Client: A phenylalanine stands out at this site, the only aromatic side chain in a largely hydrophobic, helical patch. The target is an HPt domain-containing protein from Oceanospirillales, possibly just one domain of it, and the binder is an 82-residue minibinder.

Target sequence: MLEEIMEDEFPELIQVYIADSDPRIKALQQALDAKDCTELRHISHSFKGASGNIAALPLADLCFKLEEEARNDSLENITSLISRIDNEYQSVRSILLSLVS

Starting binder: SLSPSQKTILAAVDRAEEIAKVIEGGPLTNEEIKKTIESIKELAAVYGLVAFKFLYAVQKEQMTPEIRKEVLKAIAELEKAV

Consultant: That is the target's Phe10. All the structures and binding outcomes we discuss come from a prediction model, not from measurement. Each trial mutates the incumbent, the best binder so far, and is compared with it.

Client: Should I prioritize leucine in place of Pro4, lysine in place of Ile9 and asparagine in place of Leu49? Pro4 rests on target Pro58, Ile9 sits among target Ile54, Ala56, Val92, Ile95 and Leu96, and Leu49 meets target Leu13 and Asn53.

Consultant: No, predicted binding falls. The binder docks differently, with Asn49 against target Phe10 and the other two out of steady contact. A charge in Ile9's hydrophobic pocket is a plausible cause, though the mutations cannot be separated.

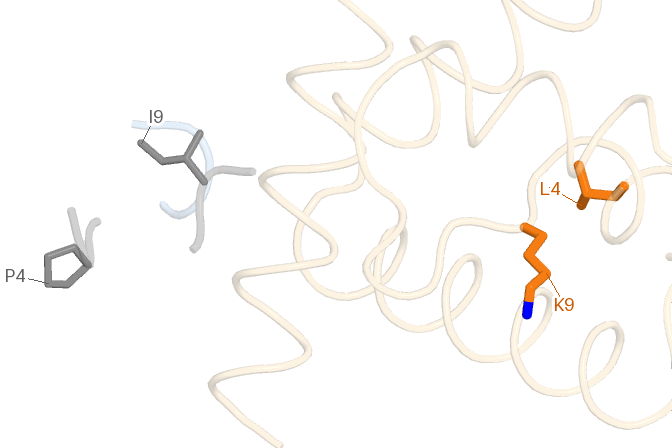
Lysine in place of Ile9 and leucine in place of Pro4, with old side chains gray and new ones orange; target residues, blue in these views, are too distant to appear. Each close-up shows one of several predicted models, with close polar atoms joined by dashes; the text goes by what most predictions agree on, which may be fewer bonds.

Client: If we introduce isoleucine in place of Val50, should we expect improvement? This helix 3 valine lies against target Phe10, Leu13 and Ile54, with a backbone hydrogen bond to target Asn53.

Consultant: No, expect a decline. The pose changes and Ile50 finds no lasting partner. The spot may be too snug for an extra carbon.

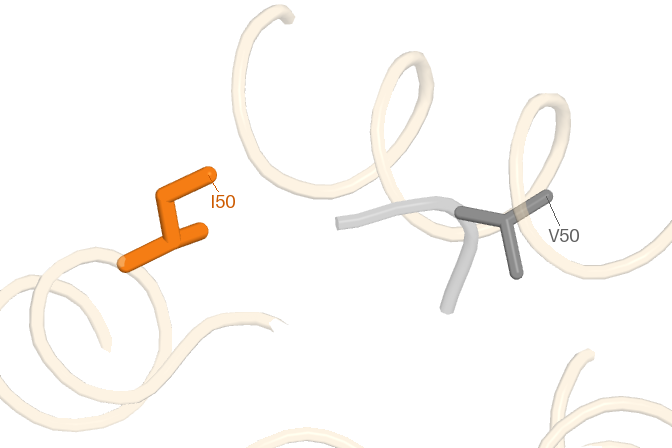
Isoleucine in place of Val50, with no target residue in range.

Client: Consider valine in place of Glu79, which grazes target Ile5 from helix 4. Does it raise, lower or preserve binding?

Consultant: It lowers predicted binding. The binder sits differently and Val79 makes no steady contact. Losing so faint a touch does not explain the result.

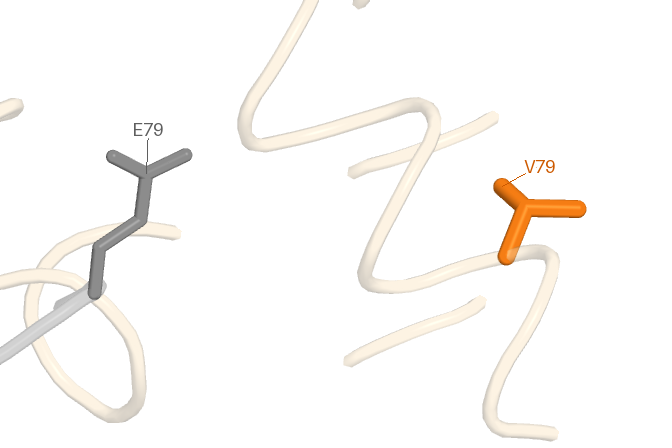
Valine in place of Glu79, without nearby target residues.

Client: Is phenylalanine in place of Ser3 worth prioritizing? That serine, just before helix 1, hydrogen bonds to target Glu88 and Ser91.

Consultant: No, predicted binding falls sharply, and the model cannot place the binder reliably. Phenylalanine has no hydroxyl to offer those polar partners, which probably matters.

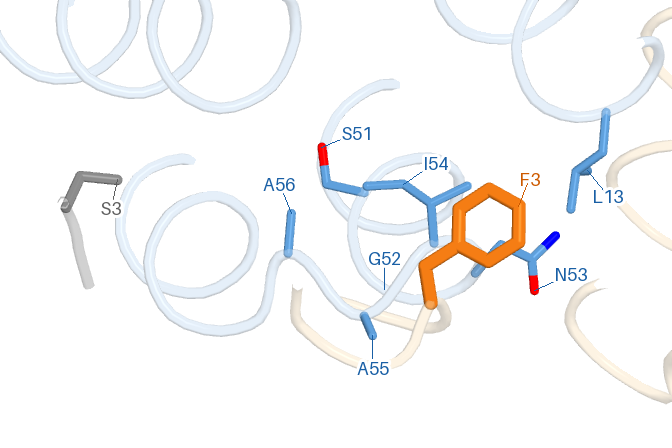
Phenylalanine in place of Ser3, overlaid on the earlier pose, with target residues including Asn53, Ile54 and Ala55.

Client: Should we expect improvement from asparagine in place of Ser3, isoleucine in place of Phe54 and valine in place of Ala76? Besides Ser3's hydrogen bonds, Phe54 touches target Phe10 and Ala76 touches target Leu2.

Consultant: No, expect a steep decline. In the altered pose, none of the three holds on to the target. Asparagine may not reproduce serine's bonding geometry, but no single mutation can be blamed.

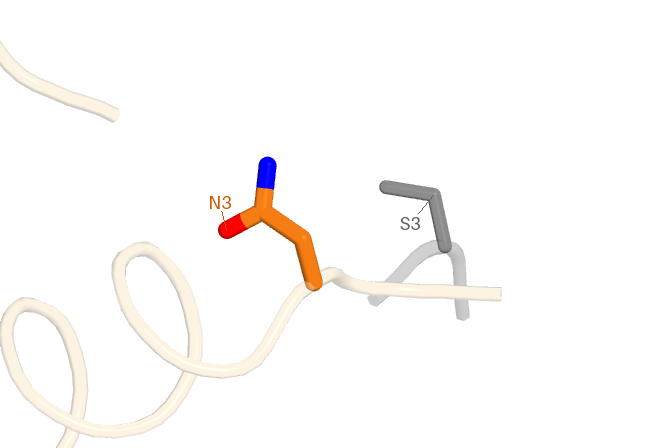
Asparagine in place of Ser3, with no target residue close enough to draw.

Client: What does tryptophan in place of Ser5 do to binding? At the start of helix 1, Ser5 nestles against target Ala56 and hydrogen bonds to target Glu88 and the backbone of target Leu59.

Consultant: It lowers predicted binding greatly, leaving no trustworthy pose. A large indole probably cannot fit where a small hydroxyl reaches the target's main chain.

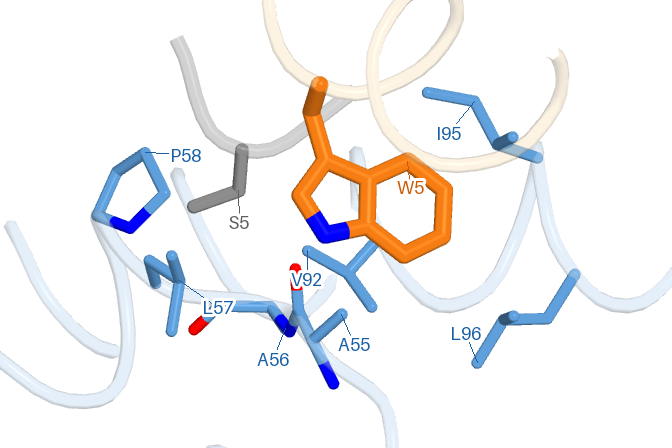
Tryptophan in place of Ser5, with target residues including Ala56, Leu57, Pro58 and Val92.

Client: Should I prioritize arginine in place of Tyr56, a helix 3 residue that only brushes target Met6?

Consultant: There is no particular reason to; predicted binding is about unchanged, and the incumbent stays. Arg56 has no steady contact, and the pose shifts. Binder Val50 loses target Phe10, Leu13 and Asn53, while binder Val46 gains target Ala55 and binder Tyr47 gains target Ile54 and Ala55. Those changes may roughly cancel.

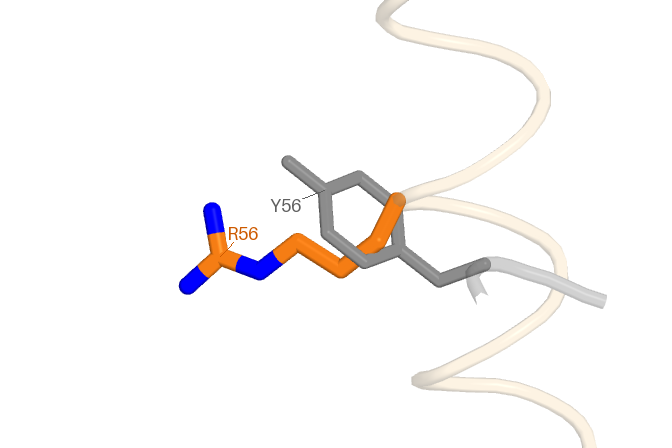
Arginine in place of Tyr56, with no target residue in range.

Client: Would phenylalanine in place of Lys41, proline in place of Gln62 and glutamate in place of Leu72 improve the binder? Only Leu72 has a steady partner, target Met6.

Consultant: No, expect a large decline, with no dependable pose. Glutamate puts a charge at a hydrophobic contact and proline could disrupt helix 3, but these are untested explanations.

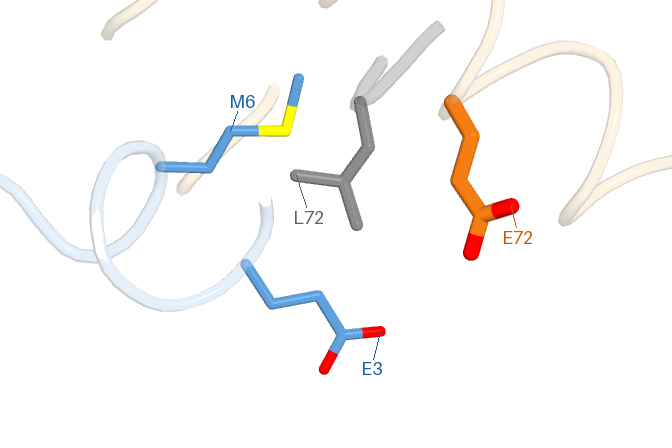
Glutamate in place of Leu72, overlaid on the earlier pose beside target Glu3 and Met6.

Client: Consider asparagine in place of Val46, which sits early in helix 3 without steady target contact. Which way does binding go?

Consultant: Predicted binding rises, and this variant becomes the incumbent. Asn46 has no steady contact either, and the one new feature, binder Glu79 approaching target Glu9, brings like charges together. The contacts do not account for the gain.

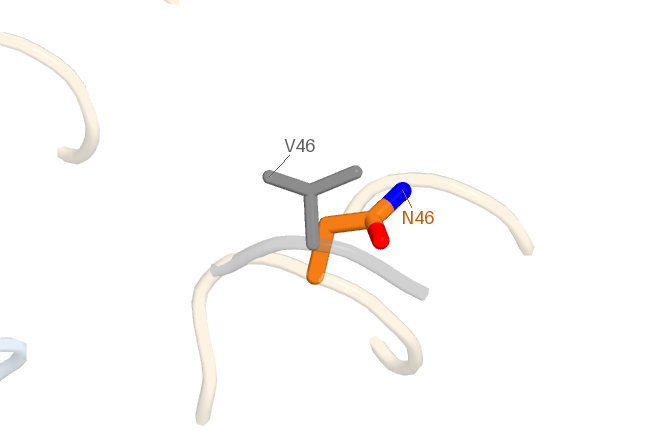
Asparagine in place of Val46, without nearby target residues.

Client: With Asn46 carried forward, should I prioritize glycine in place of Ser3, glutamate in place of Pro4 and tyrosine in place of Lys60? Ser3 bonds to target Glu88 and Ser91, Pro4 meets target Pro58, and Lys60 now lies against target Met6.

Consultant: No, predicted binding drops. Gly3 merely skims target Ser91, Glu4 keeps the Pro58 contact, and Tyr60 leans on target Glu3. Binder Gln6 gains a hydrogen bond to target Ser91 and binder Ala57 reaches target Glu7, but binder Glu61 nears the like-charged target Glu3. That repulsion and the missing serine hydroxyl may outweigh the gains.

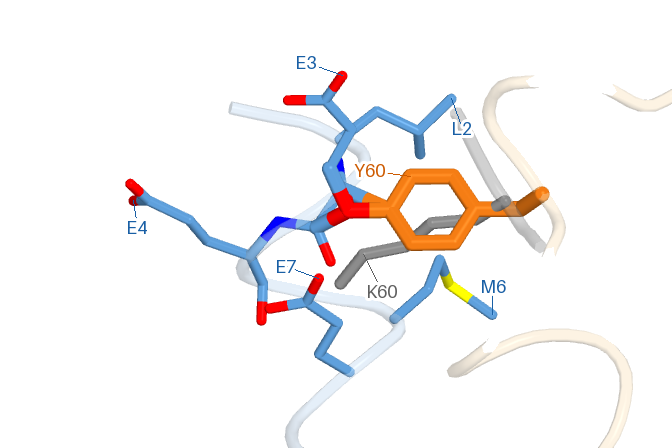
Tyrosine in place of Lys60, with target residues including Glu3, Met6 and Glu7.

Client: Should we expect improvement from aspartate in place of Pro4, asparagine in place of Ser5 and methionine in place of Leu49? The old residues engage target Pro58; target Ala56, Leu59 and Glu88; and target Leu13 and Asn53, respectively.

Consultant: No, expect a marked decline. The binder settles differently, with Met49 on target Phe10 and Ile54, while Asp4 and Asn5 are disengaged. Methionine's contacts apparently cannot make up for losing the grip at the start of helix 1.

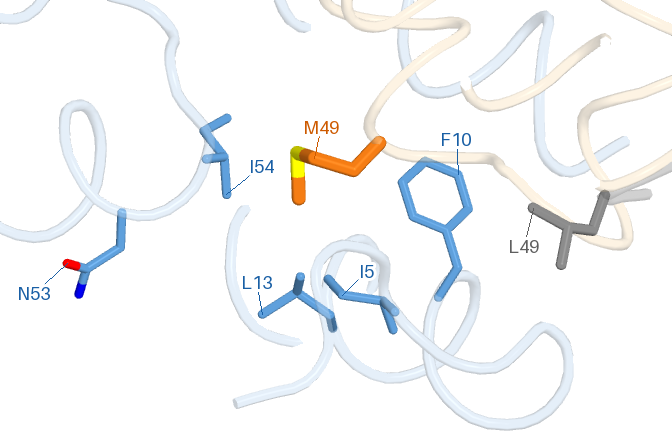
Methionine in place of Leu49, with target residues including Phe10, Leu13 and Ile54.

Client: Consider glutamate in place of Pro4, serine in place of Thr8 and leucine in place of Phe54. Pro4 touches target Pro58 and Phe54 touches target Phe10. Thr8 hydrogen bonds to the backbone of target Ala55 and Leu57 and fits against target Leu57 and Pro58. What happens to binding?

Consultant: It is predicted to fall a long way. The pose changes and all three positions lose their contacts. Serine keeps a hydroxyl but lacks threonine's methyl, which might matter, although its share is unknown.

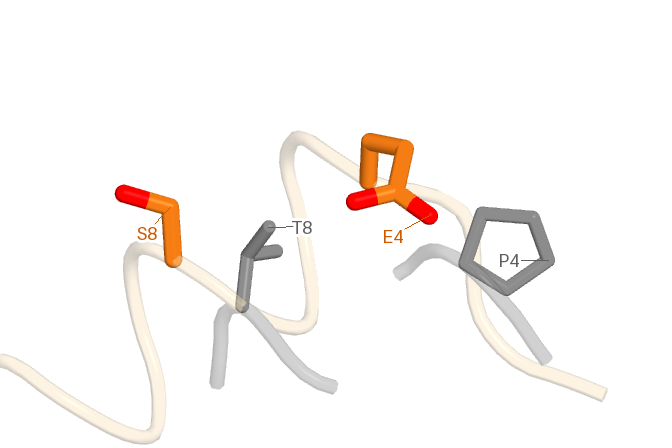
Serine in place of Thr8 and glutamate in place of Pro4, with no target residue in range.

Client: Should I prioritize leucine in place of Ala16, a helix 1 position with no steady target contact?

Consultant: No, predicted binding falls sharply and the binder docks another way. Leu16 has no target partner either, so contacts offer no explanation. The added bulk might disturb the binder's own packing.

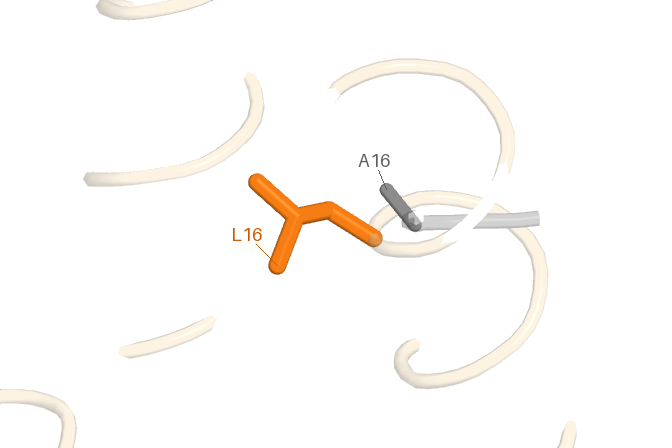
Leucine in place of Ala16, without nearby target residues.

Client: Would arginine in place of Gln6, valine in place of Thr8 and glycine in place of Lys60 bring improvement? Gln6 hydrogen bonds to the backbone of target Ser91 and touches target Ile95. Thr8 bonds to the backbone of target Ala55 and Leu57, and Lys60 meets target Met6.

Consultant: No, expect a severe decline, and the placement is too uncertain to read contacts. Valine has threonine's shape without its hydroxyl, so lost hydrogen bonding is one candidate among these simultaneous changes.

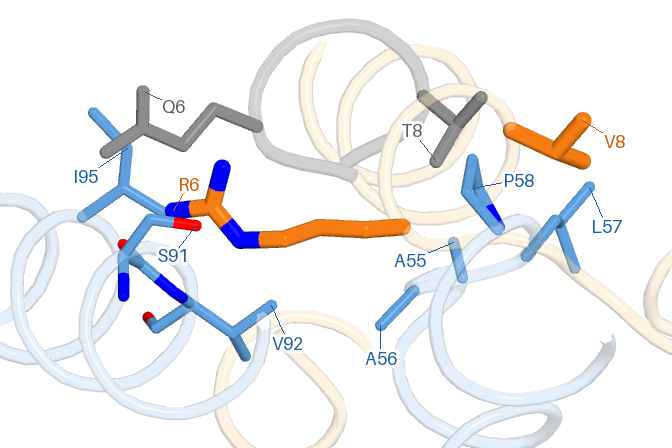
Valine in place of Thr8 and arginine in place of Gln6, overlaid on the earlier pose, with target residues including Ala55, Leu57, Ser91 and Ile95.

Client: Consider tryptophan in place of Ser5 on the Asn46 incumbent, where the serine still meets target Ala56, Leu59 and Glu88. Does it raise, lower or preserve binding?

Consultant: It greatly lowers predicted binding, again without a reliable pose. The same result in both backgrounds suggests this position needs to stay small and polar.

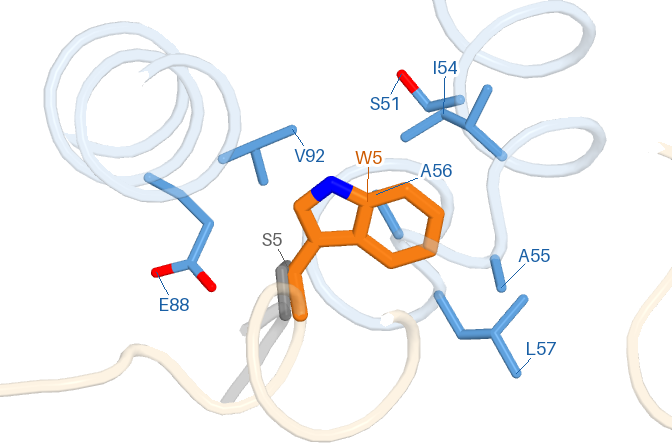
Tryptophan in place of Ser5, overlaid on the earlier pose, with target residues including Ala56, Leu57 and Glu88.

Client: Should I prioritize alanine in place of Pro4, whose ring lies against target Pro58?

Consultant: No, predicted binding falls steeply. The pose changes and Ala4 loses the contact. Glutamate kept it in one earlier trial, so the ring is not the only way to reach target Pro58; proline may also help by stiffening the start of helix 1.

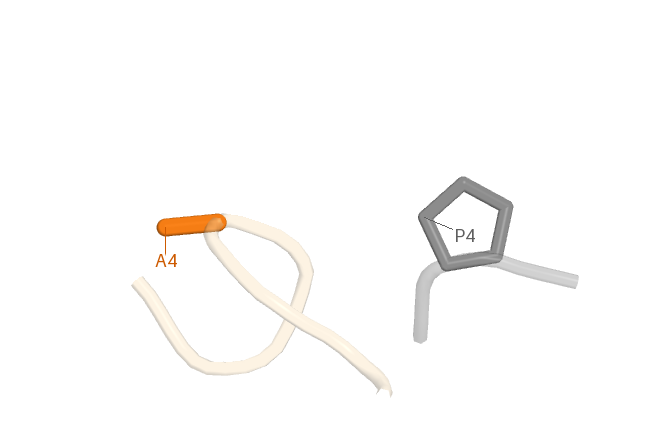
Alanine in place of Pro4, with no target residue close enough to draw.

Client: If we introduce proline in place of Ala44, leucine in place of Ala45 and isoleucine in place of Phe54, should we expect improvement? The alanines, where a loop enters helix 3, have no steady target contact, and Phe54 touches target Phe10.

Consultant: Yes, a large improvement is expected, making this the incumbent. Pro44 rests on target Ala55, Leu45 on target Asn53, and Ile54 on target Leu2 and Ile5. Binder Asn46 takes over from Leu49 in touching target Asn53 and bonding to its backbone. Binder Ile9 gains packing on target Ala55, while binder Val50 lets go of target Leu13.

Helix 3 seems to reseat, using the larger nonpolar side chains to cover more surface. Credit belongs to the set, especially since Ile54 also appears in an earlier variant with much weaker predicted binding.

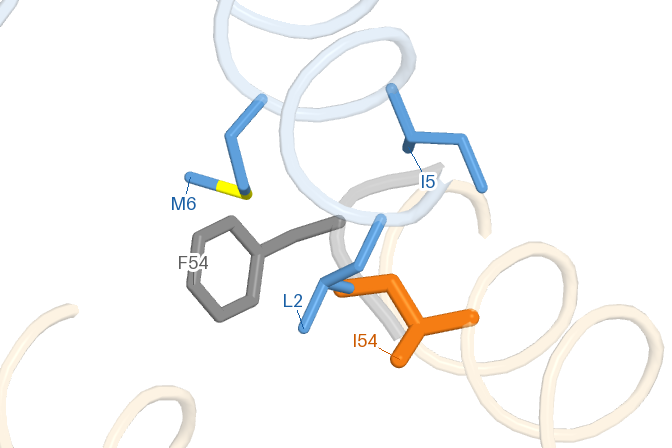
Isoleucine in place of Phe54, with target Leu2, Ile5 and Met6.

Client: Keeping those mutations, consider glutamate in place of Leu45, arginine in place of Tyr47 and glutamate in place of Leu49. Leu45 touches target Asn53 and Leu49 touches target Leu13. Tyr47 lies against target Phe10, Ile54 and Ala55 and hydrogen bonds to that isoleucine's backbone. Which way does binding go?

Consultant: Predicted binding drops heavily, and no credible pose emerges. Three charged side chains probably suit this largely nonpolar surface poorly, though their individual effects are unknown.

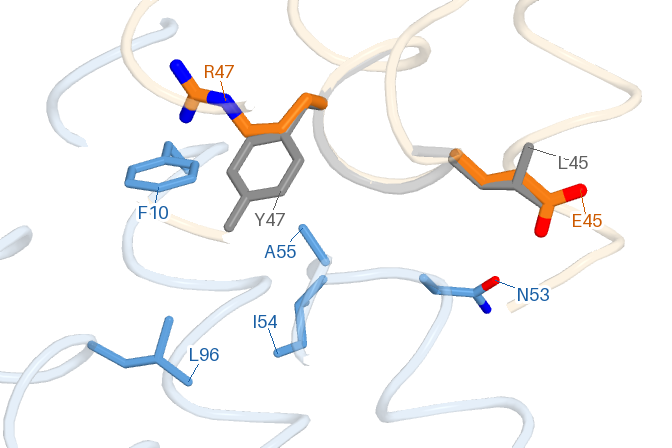
Arginine in place of Tyr47 and glutamate in place of Leu45, overlaid on the earlier pose, with target residues including Phe10, Asn53 and Ile54.

Client: Which design is best overall?

Consultant: The one carrying Pro44, Leu45, Asn46 and Ile54. Its predicted binding is far better than the starting binder's, and its interface is modelled with confidence.

Final binder: SLSPSQKTILAAVDRAEEIAKVIEGGPLTNEEIKKTIESIKELPLNYGLVAFKILYAVQKEQMTPEIRKEVLKAIAELEKAV

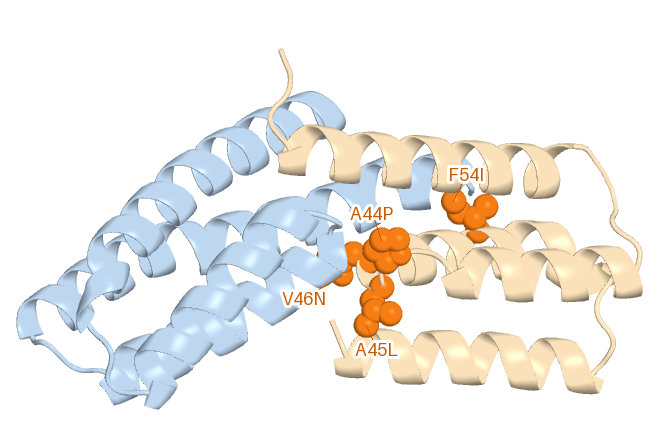
The final complex, with the target pale blue, the binder pale orange and the side chains that differ from the start as orange spheres.

Client: What does this target want from a binder?

Consultant: The predictions favor keeping the start of helix 1 intact. Small hydroxyl side chains at binder Ser3, Ser5 and Thr8 bond to target Glu88, Ser91 and the backbone from Ala55 to Leu59. Binder Pro4 covers target Pro58, Gln6 bonds to target Ser91, and hydrophobic Ile9 fills the pocket by target Val92, Ile95 and Leu96.

Around helix 3, they favor mostly nonpolar coverage: binder Pro44 and Leu45 on target Ala55 and Asn53, Tyr47 and Val50 on target Phe10, Leu49 on target Leu13, and Ile54 on target Leu2 and Ile5. Binder Asn46 adds a backbone bond to target Asn53, and Lys53 forms a salt bridge with target Glu9.

They disfavor bulky aromatics at binder positions 3 and 5, replacing Pro4, and enlarging Ala16 or Val50. Charges on the hydrophobic contacts also look best avoided, although that evidence comes only from combined mutations.